# Side-chain swaps in a nanobody against a Robinsoniella acetyltransferase

The nanobody covered a patch of β-strands and an adjoining loop on a GNAT family acetyltransferase from Robinsoniella, a surface where valine and phenylalanine side chains lay beside glutamates. All structures and binding effects described here were inferred by computation, and none was observed experimentally.

Target sequence, possibly one domain of the protein: MIDKKDIVNLNFLKKEACTGSYQGMRYKIELVGKVLIVSIWAGPYCSDVTPDEKKQFKEFEASDQSLDQVVDWLNEEYKNQEETWKQVTY

Starting nanobody (VHH, 123 residues): EVQLLESGGGEVQPGGSLRLSCAASGFTFSDNPMSWYRQAPGKQREWVSTIFSIGVPDYAESVKGRFTISRDNAKNTLYLQMSSLRAEDTAVYYCAKSKNYRAPRYSLDPAYWGQGTLVTVKP

Predicted starting complex, target first:
Amino acid sequence: MIDKKDIVNLNFLKKEACTGSYQGMRYKIELVGKVLIVSIWAGPYCSDVTPDEKKQFKEFEASDQSLDQVVDWLNEEYKNQEETWKQVTY
Amino acid sequence: EVQLLESGGGEVQPGGSLRLSCAASGFTFSDNPMSWYRQAPGKQREWVSTIFSIGVPDYAESVKGRFTISRDNAKNTLYLQMSSLRAEDTAVYYCAKSKNYRAPRYSLDPAYWGQGTLVTVKP
Repeated sequence: MIDKKDIVNLNFLKKEACTGSYQGMRYKIELVGKVLIVSIWAGPYCSDVTPDEKKQFKEFEASDQSLDQVVDWLNEEYKNQEETWKQVTY
Repeated sequence: EVQLLESGGGEVQPGGSLRLSCAASGFTFSDNPMSWYRQAPGKQREWVSTIFSIGVPDYAESVKGRFTISRDNAKNTLYLQMSSLRAEDTAVYYCAKSKNYRAPRYSLDPAYWGQGTLVTVKP
């Protein structure tokens, strides 16, 4: 599972996006204005070379608690689409 | 194809109000952040306001407290309620959509624009 400690805080996100991966699922967390925009896609490639049509997006209103909600969503989508992520090869 | 059609511009006196509308088609409106931009003669186009798909608005400092962005997802329509208008608000106002959150440096950089609607605040 993706751990909350693997995710940066809001102050970091004011400066740059956070990207990561978990067992075939890639993700990006970006703060835009007052909203966290979170995307997931199947690896191995980074966001810039992955078409948006292959991504899922979710918005969260930015707050102290919203990063907990992001972690929950990332882990839920991993479980819900596990076969998709398991097929990724590096 | 994405289509954005602005309306509601016109001439007003200082302190007056206008409501701009933008009819959108060619994409799933409710899944997309939507923005207003404006361009005064001889100046660069500037961001005015964005409303995110979850309904959270954001505003440029110059319009905060005077302008209200809203959306009606059932009608695929974006609105900008402008009040307390000033001469510096004179501009062509554009409805804008980013391309699927994707931009090299800014997720909401606009990729699609309407034709614009002129707002003139008379002295």

Residues were numbered sequentially along each chain, without an antibody numbering scheme. In the binder's CDR2 loop, Phe52 rested on target Val32, Val35 and Glu59, while Ser53 and Ile54 hydrogen-bonded to Glu59, and Val56 lay against target Val35 and Glu61. In CDR3, Asn100 met target Asp52, and Tyr101 reached target Phe57 and Glu59. Each round applied script-chosen swaps to the baseline, the best binder up to that point.

## Round 1: Pro33→Tyr and Phe52→Gln

Pro33→Tyr in CDR1 and Phe52→Gln in CDR2 gave a large predicted loss. Pro33 had only grazed target Glu59, whereas Phe52 had covered Val32, Val35 and Glu59. The variant could not be placed reliably on the target. A polar amide may have been a poor substitute for a ring over the valines, although the tyrosine could also have contributed.

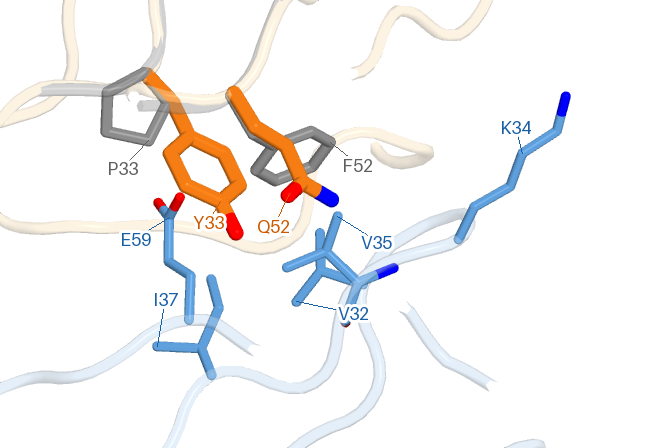
Phe52→Gln and Pro33→Tyr are laid onto the earlier pose near target Val32, Val35 and Glu59, with old side chains gray, new ones orange and target residues blue. Here and below, any dashes link polar atoms that lie close in one sampled model; a bond that most other predictions lack is treated as absent in the text.

## Round 2: Asp58→Asn

With Asp58→Asn in CDR2, the design ranked about level with the baseline, which was retained. The aspartate had brushed target Gly33 and Lys34, and the asparagine made similarly faint contact with these and Val32. Charge seemed to matter little on such a short side chain here.

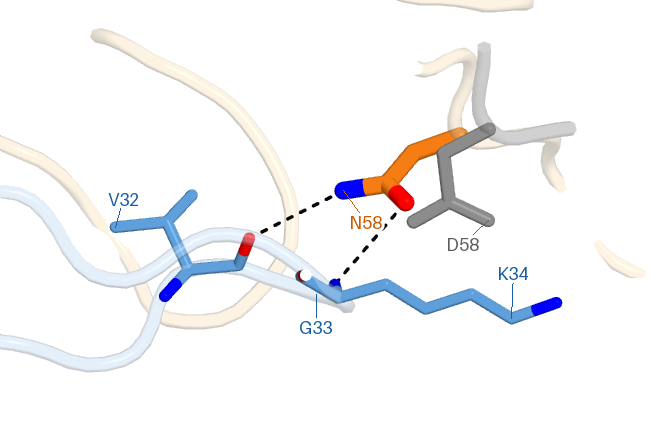
Asp58→Asn is shown beside target Val32, Gly33 and Lys34.

## Round 3: Ile54→Met and Asn100→Tyr

The variant carrying Ile54→Met in CDR2 and Asn100→Tyr in CDR3 was predicted to bind more weakly. Met54 kept the isoleucine's backbone hydrogen bond to target Glu59 and its packing on Glu59, Phe60 and Glu61, and added Val35. Tyr100 lay on target Phe57 instead of Asp52. Binder Phe52 gained target Ile37, while binder Val56 lost Glu61. These mixed changes did not single out a cause.

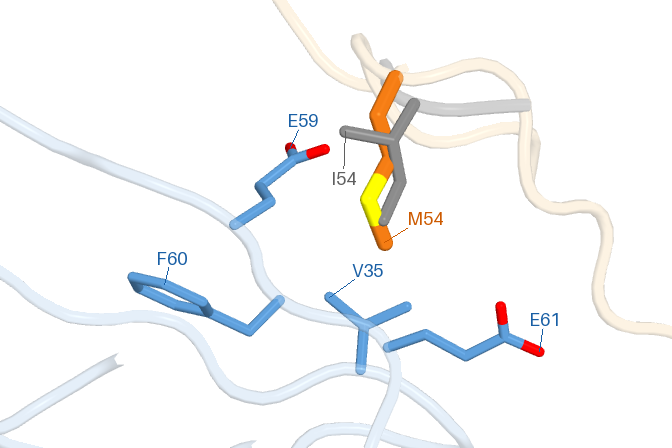
Ile54→Met is shown with target Val35, Glu59, Phe60 and Glu61.

## Round 4: Ser53→Tyr and Asn100→Pro

Combining Ser53→Tyr in CDR2 with Asn100→Pro in CDR3 made the design far inferior by the score. No dependable binding pose emerged. Ser53 had held target Glu59 through backbone and side-chain hydrogen bonds, a geometry that a bulky tyrosine probably could not reproduce. Proline, replacing a residue that had touched target Asp52, might also have distorted CDR3.

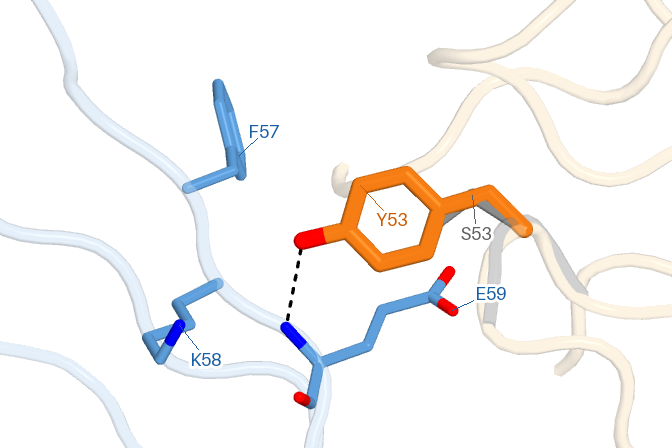
Ser53→Tyr is shown near target Phe57, Lys58 and Glu59.

## Round 5: Phe52→Trp and Ser107→Gly

Phe52→Trp in CDR2 and Ser107→Gly in CDR3 left predicted binding essentially unchanged and were not adopted. The larger indole kept target Val32, Val35 and Glu59 and extended to Ile37. Neither residue at binder position 107 made lasting contact. Either the added packing was worth little or the glycine offset it.

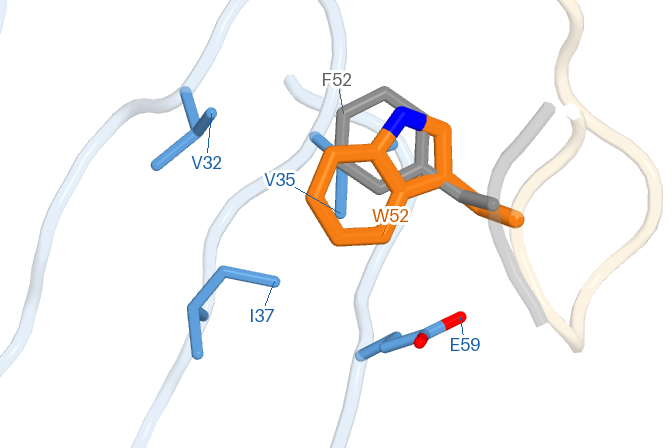
Phe52→Trp is shown against target Val32, Val35, Ile37 and Glu59.

## Round 6: Phe52→Arg and Asp58→Tyr

After the CDR2 swaps Phe52→Arg and Asp58→Tyr, the design ranked far lower. Its position on the target was too uncertain for contacts to be assigned. Arginine put a charge where phenylalanine had covered target Val32 and Val35, a plausible penalty. The effect of tyrosine, replacing an aspartate that had skimmed target Gly33 and Lys34, could not be separated.

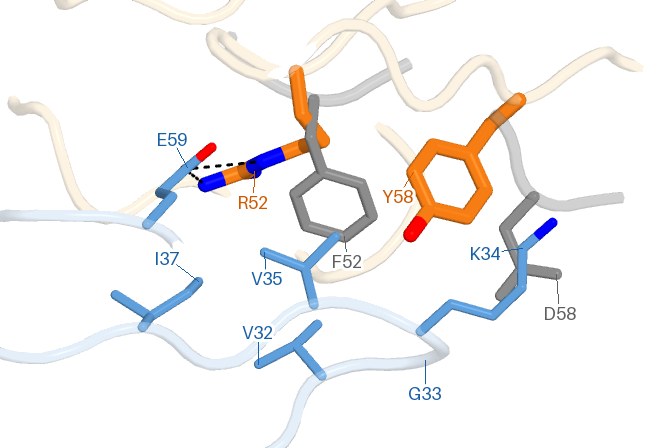
Phe52→Arg and Asp58→Tyr are shown with target Val32 through Val35, Ile37 and Glu59.

## Round 7: Asn100→Thr and Ser107→Gly

The CDR3 swaps Asn100→Thr and Ser107→Gly brought neither a predicted gain nor a loss, so the baseline stood. Threonine, also small and polar, leaned on target Asp52 as asparagine had. Binder position 107 again had no stable partner on the target.

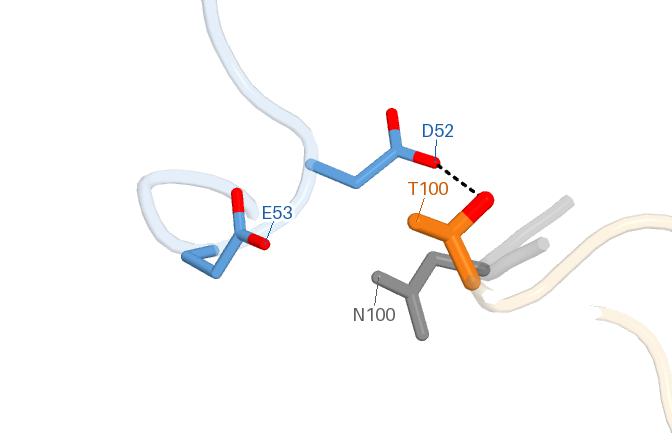
Asn100→Thr is shown beside target Asp52 and Glu53.

## Round 8: Asn100→Thr and Pro104→Leu

Paired in CDR3, Asn100→Thr and Pro104→Leu were comparable to the baseline by the score and were not kept. Thr100 preserved the packing on target Asp52 and added a hydrogen bond to it. Leu104 just reached target Val32, where proline had made no consistent contact. Polar groups must shed water to pair, which may explain why the new bond brought no evident benefit.

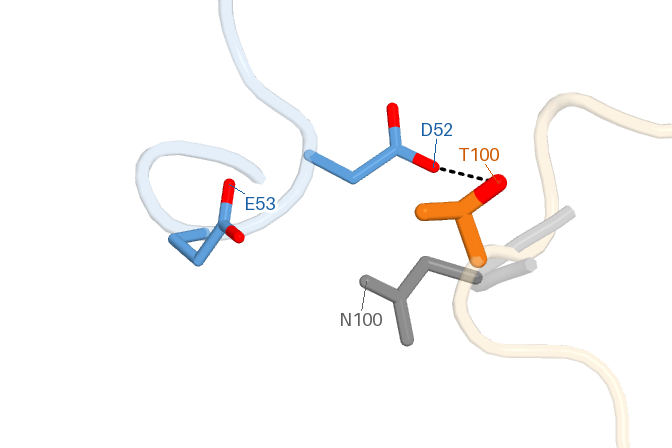
Asn100→Thr is drawn with target Asp52 and Glu53.

## Round 9: Phe52→Trp and Asp58→Glu

The variant carrying Phe52→Trp and Asp58→Glu in CDR2 was predicted to bind more tightly and became the baseline. Trp52 again added target Ile37 to the phenylalanine's contacts. Where aspartate had scarcely reached the target loop, Glu58 settled against Gly33 and Lys34 and hydrogen-bonded to the Lys34 backbone. Binder Val56 also gained contact with Lys34.

Glutamate's extra methylene probably brought its carboxylate within bonding range. The level result with tryptophan in round 5 hinted at a role for Glu58, but neither swap was tested alone.

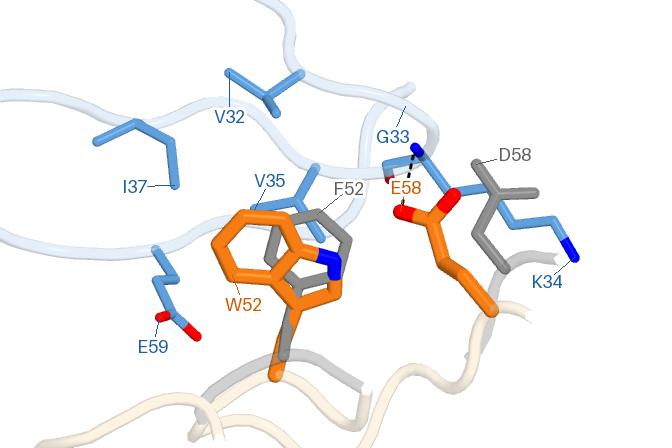
Phe52→Trp and Asp58→Glu are shown with target Val32 through Val35, Ile37 and Glu59.

## Round 10: Ser53→Tyr and Arg105→Asp

Ser53→Tyr in CDR2 with Arg105→Asp in CDR3 produced a large predicted loss. The complex could not be modelled with confidence. Ser53 had hydrogen-bonded to target Glu59, and Arg105 had lightly touched target Val32 and Gly33. The resemblance to round 4 suggested that tyrosine did not fit at position 53, though a charge reversal near an acidic surface could also have been costly.

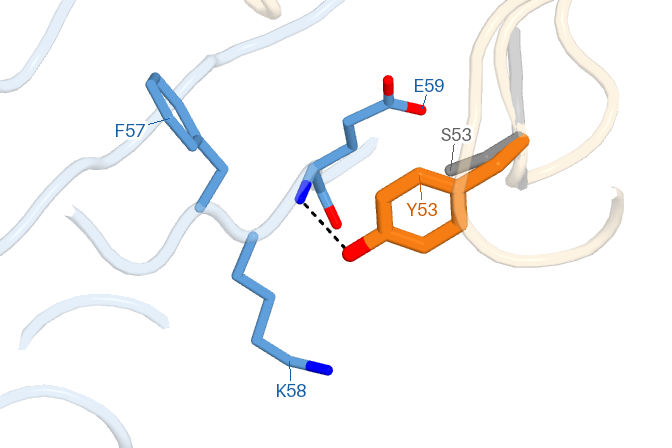
Ser53→Tyr is drawn beside target Phe57, Lys58 and Glu59.

## Round 11: Asn100→Thr and Leu108→Lys

With Asn100→Thr and Leu108→Lys in CDR3, the design ranked higher, and both swaps were carried forward. Thr100 only grazed target Asp52, on which asparagine had packed, and position 108 made no sustained contact before or after. Elsewhere, binder Tyr106 gained packing on target Gly33, and binder Tyr101 lost its hydrogen bond to Glu59. The swapped residues' own contacts did not explain the gain, which may have reflected a shift in CDR3.

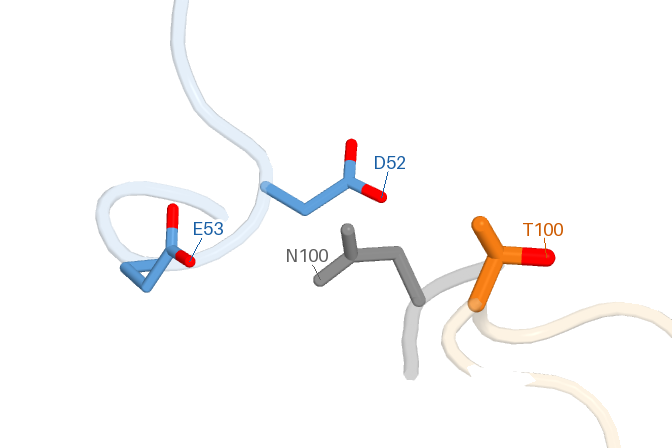
Asn100→Thr is shown near target Asp52 and Glu53.

## Round 12: Tyr106→Arg

The single CDR3 swap Tyr106→Arg was far inferior by the score. Tyrosine had lain across target Val32 and Gly33, whereas arginine found no steady partner. Binder Glu58 picked up Gly33, a contact that came and went among the models. A flat ring probably suited the valine and the exposed glycine backbone better than a flexible, charged chain did.

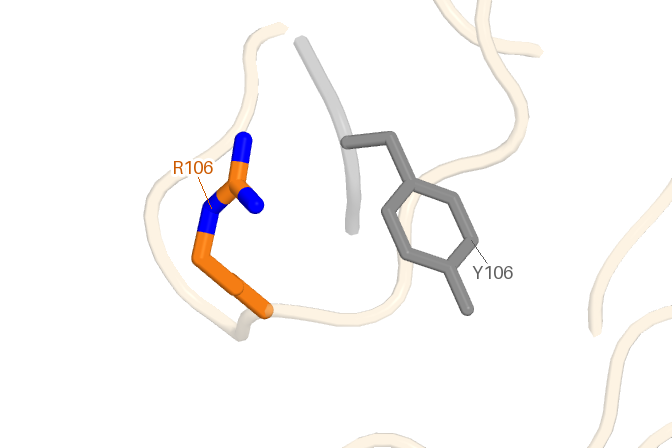
Tyr106→Arg is shown with the old binder laid onto the new pose and no target residue close enough to draw.

## Round 13: Ser107→Gly

With Ser107→Gly alone in CDR3, the nanobody was predicted to bind much more weakly. Neither residue engaged the target steadily, yet binder Arg102 lost the salt bridge it made with target Glu30 in the baseline. Binder Tyr106 also left Val32, although Glu58 gained Gly33. Glycine may have loosened a loop shape on which this baseline depended, since variants of the starting design had tolerated it in rounds 5 and 7.

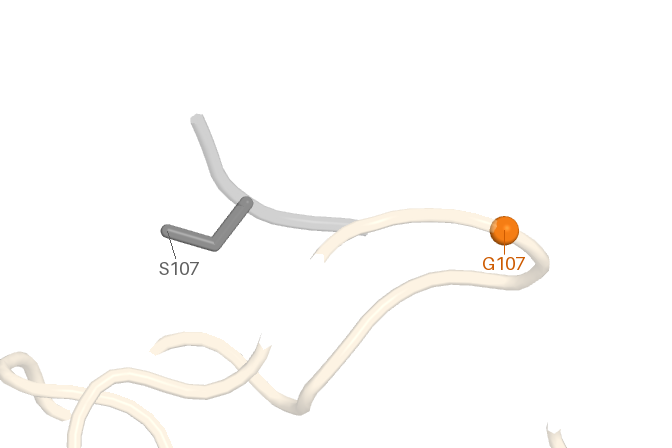
Ser107→Gly is shown with the old binder superposed on the new pose and no target residue within drawing range.

## Round 14: Ala103→Asp and Ser107→Gly

Together, Ala103→Asp and Ser107→Gly in CDR3 ranked lower than the baseline. Neither position held a stable target contact before or after. The salt bridge from binder Arg102 to target Glu30 disappeared, and binder Tyr106 lost both Val32 and Gly33. New packing of binder Glu58 on Gly33 and Thr100 on target Asp52 apparently did not compensate.

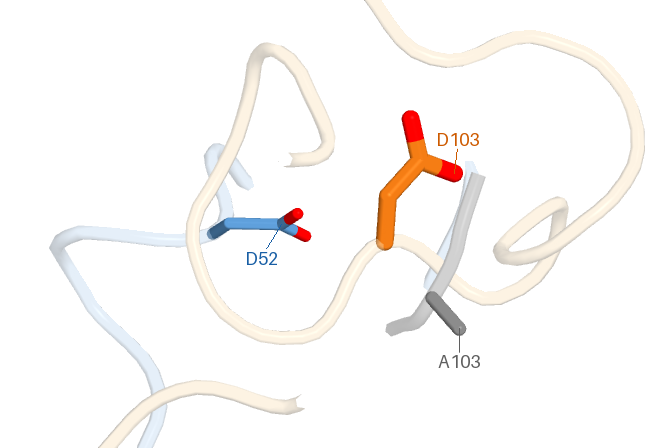
Ala103→Asp is shown near target Asp52, with the old binder laid onto the new pose.

## Round 15: Ile54→His and Glu58→Asp

The CDR2 swaps Ile54→His and Glu58→Asp led to a large predicted loss. No trustworthy pose was obtained. Ile54 had packed along target Glu59, Phe60 and Glu61, and Glu58 had bonded to the backbone of target Lys34. The more polar histidine may have fitted poorly, and aspartate may have fallen short of the loop, but their shares remained unresolved.

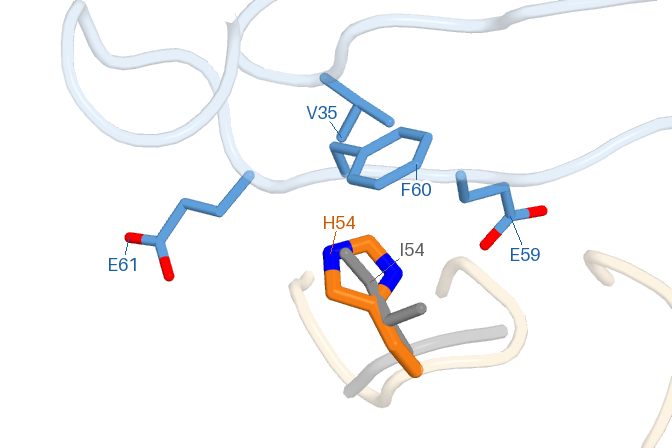
Ile54→His is shown with target Val35, Glu59, Phe60 and Glu61.

## Round 16: Pro104→Ile

Pro104→Ile in CDR3 ranked far lower. Neither side chain touched the target consistently. Binder Tyr106 lost target Gly33, while binder Glu58 gained it and Tyr101 gained packing and a hydrogen bond with target Glu59. These contacts did not account for so large a drop. Proline may have braced this baseline's loop, although leucine had been tolerated on the starting design in round 8.

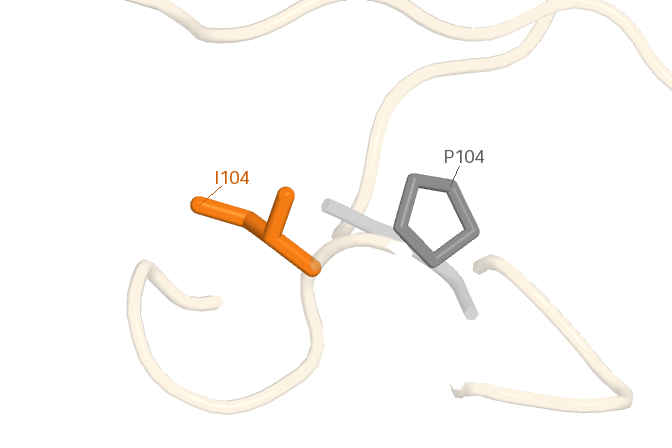
Pro104→Ile is shown with no target residue near enough to draw.

## Round 17: Ala103→Asp

On its own, Ala103→Asp in CDR3 was inferior by the score. Unlike alanine, the aspartate packed on target Val32, but binder Tyr106 lost Val32 and Gly33, and Arg102 lost its salt bridge to target Glu30. Binder Glu58 and Tyr101 gained packing on Gly33 and Glu59, respectively. The same losses had appeared in round 14, suggesting that a negative charge here disturbed the loop near an acidic surface.

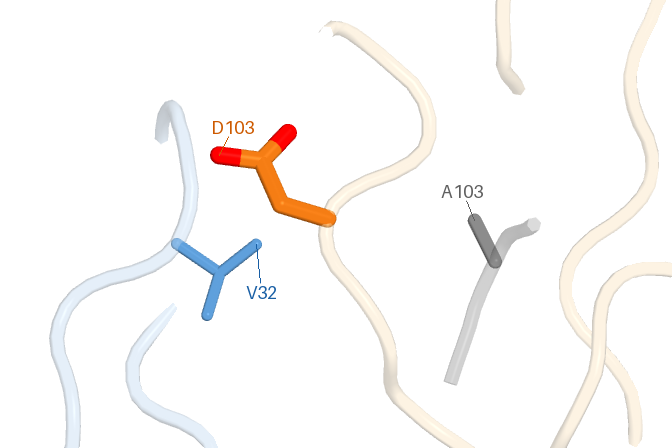
Ala103→Asp is shown beside target Val32, with the old binder laid onto the new pose.

## Round 18: Tyr101→Val

Tyr101→Val in CDR3 yielded a predicted gain and entered the baseline. Tyrosine had rested on target Phe57, and valine contacted both Phe57 and Ile37. The tyrosine's hydrogen bond to target Glu59 had already gone in round 11, so losing the hydroxyl probably cost little. A compact, branched side chain seemed to fit this hydrophobic spot better.

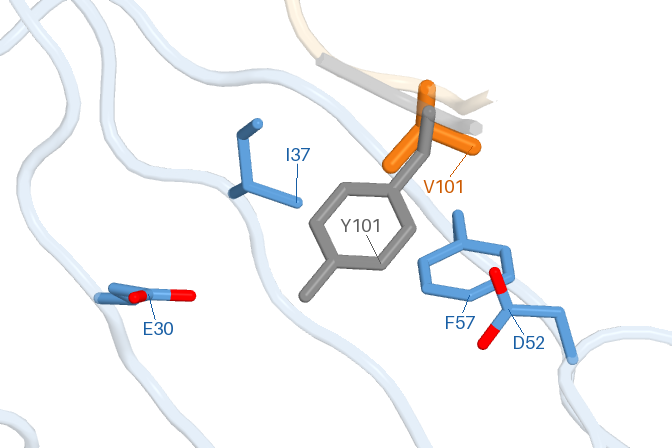
Tyr101→Val is shown among target Glu30, Ile37, Asp52 and Phe57.

## Round 19: Glu58→Gln

After Glu58→Gln in CDR2, the design was predicted to bind far more weakly. Glutamate had packed on target Gly33 and Lys34 and bonded to the Lys34 backbone, whereas glutamine merely brushed these residues and Val32. Binder Val101 also lost target Ile37, and Tyr106 lost Gly33. Because the two side chains were similar in length, the carboxylate appeared to matter, perhaps as a stronger hydrogen-bond acceptor or through attraction to the lysine.

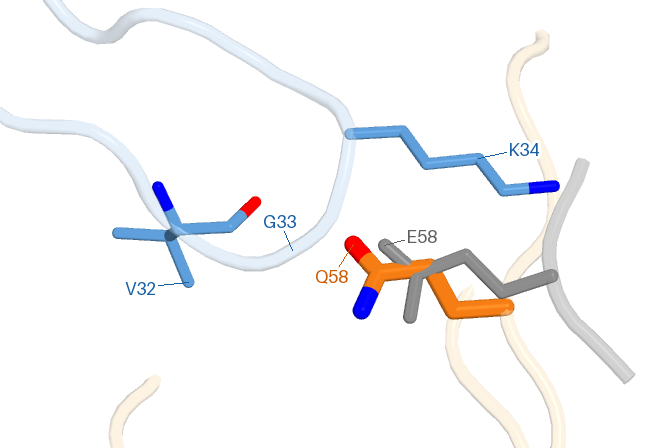
Glu58→Gln is shown beside target Val32, Gly33 and Lys34.

## The best design and what the predictions favored

The round 18 design was best overall, ranking far higher than the start with a confidently predicted interface. It carried Phe52→Trp, Asp58→Glu, Asn100→Thr, Tyr101→Val and Leu108→Lys.

Final sequence: EVQLLESGGGEVQPGGSLRLSCAASGFTFSDNPMSWYRQAPGKQREWVSTIWSIGVPEYAESVKGRFTISRDNAKNTLYLQMSSLRAEDTAVYYCAKSKTVRAPRYSKDPAYWGQGTLVTVKP

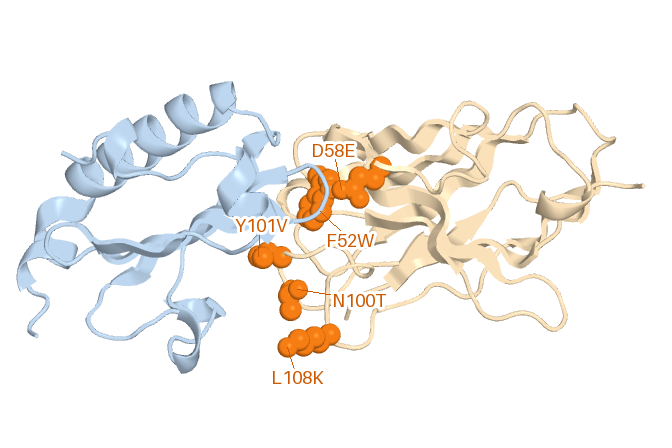
The whole final complex is shown with the target pale blue, the binder pale orange and the side chains that differ from the start as orange spheres.

In the binder's CDR2, the predictions favored an aromatic residue at position 52, with tryptophan spanning target Val32, Val35, Ile37 and Glu59. Small, polar Ser53 and the backbone of Ile54 held Glu59, while the aliphatic Ile54 and Val56 covered the neighboring strand surface. Position 58 did best with glutamate, which offered both reach and negative charge at target Gly33 and Lys34.

In CDR3, they favored a compact hydrophobic residue at 101 against target Ile37 and Phe57, and a ring at 106 over target Val32 and Gly33. Arg102, never itself swapped, supplied a positive partner for target Glu30. Ala103, Pro104 and Ser107 were best preserved in the later loop despite lacking steady contacts, probably because they positioned their neighbors.

The clearest binder swaps to avoid in that context were Glu58→Gln, Ala103→Asp, Pro104→Ile, Tyr106→Arg and Ser107→Gly. On the weaker evidence of paired swaps, the predictions also disfavored glutamine or arginine at 52, tyrosine at 53, and methionine or histidine at 54.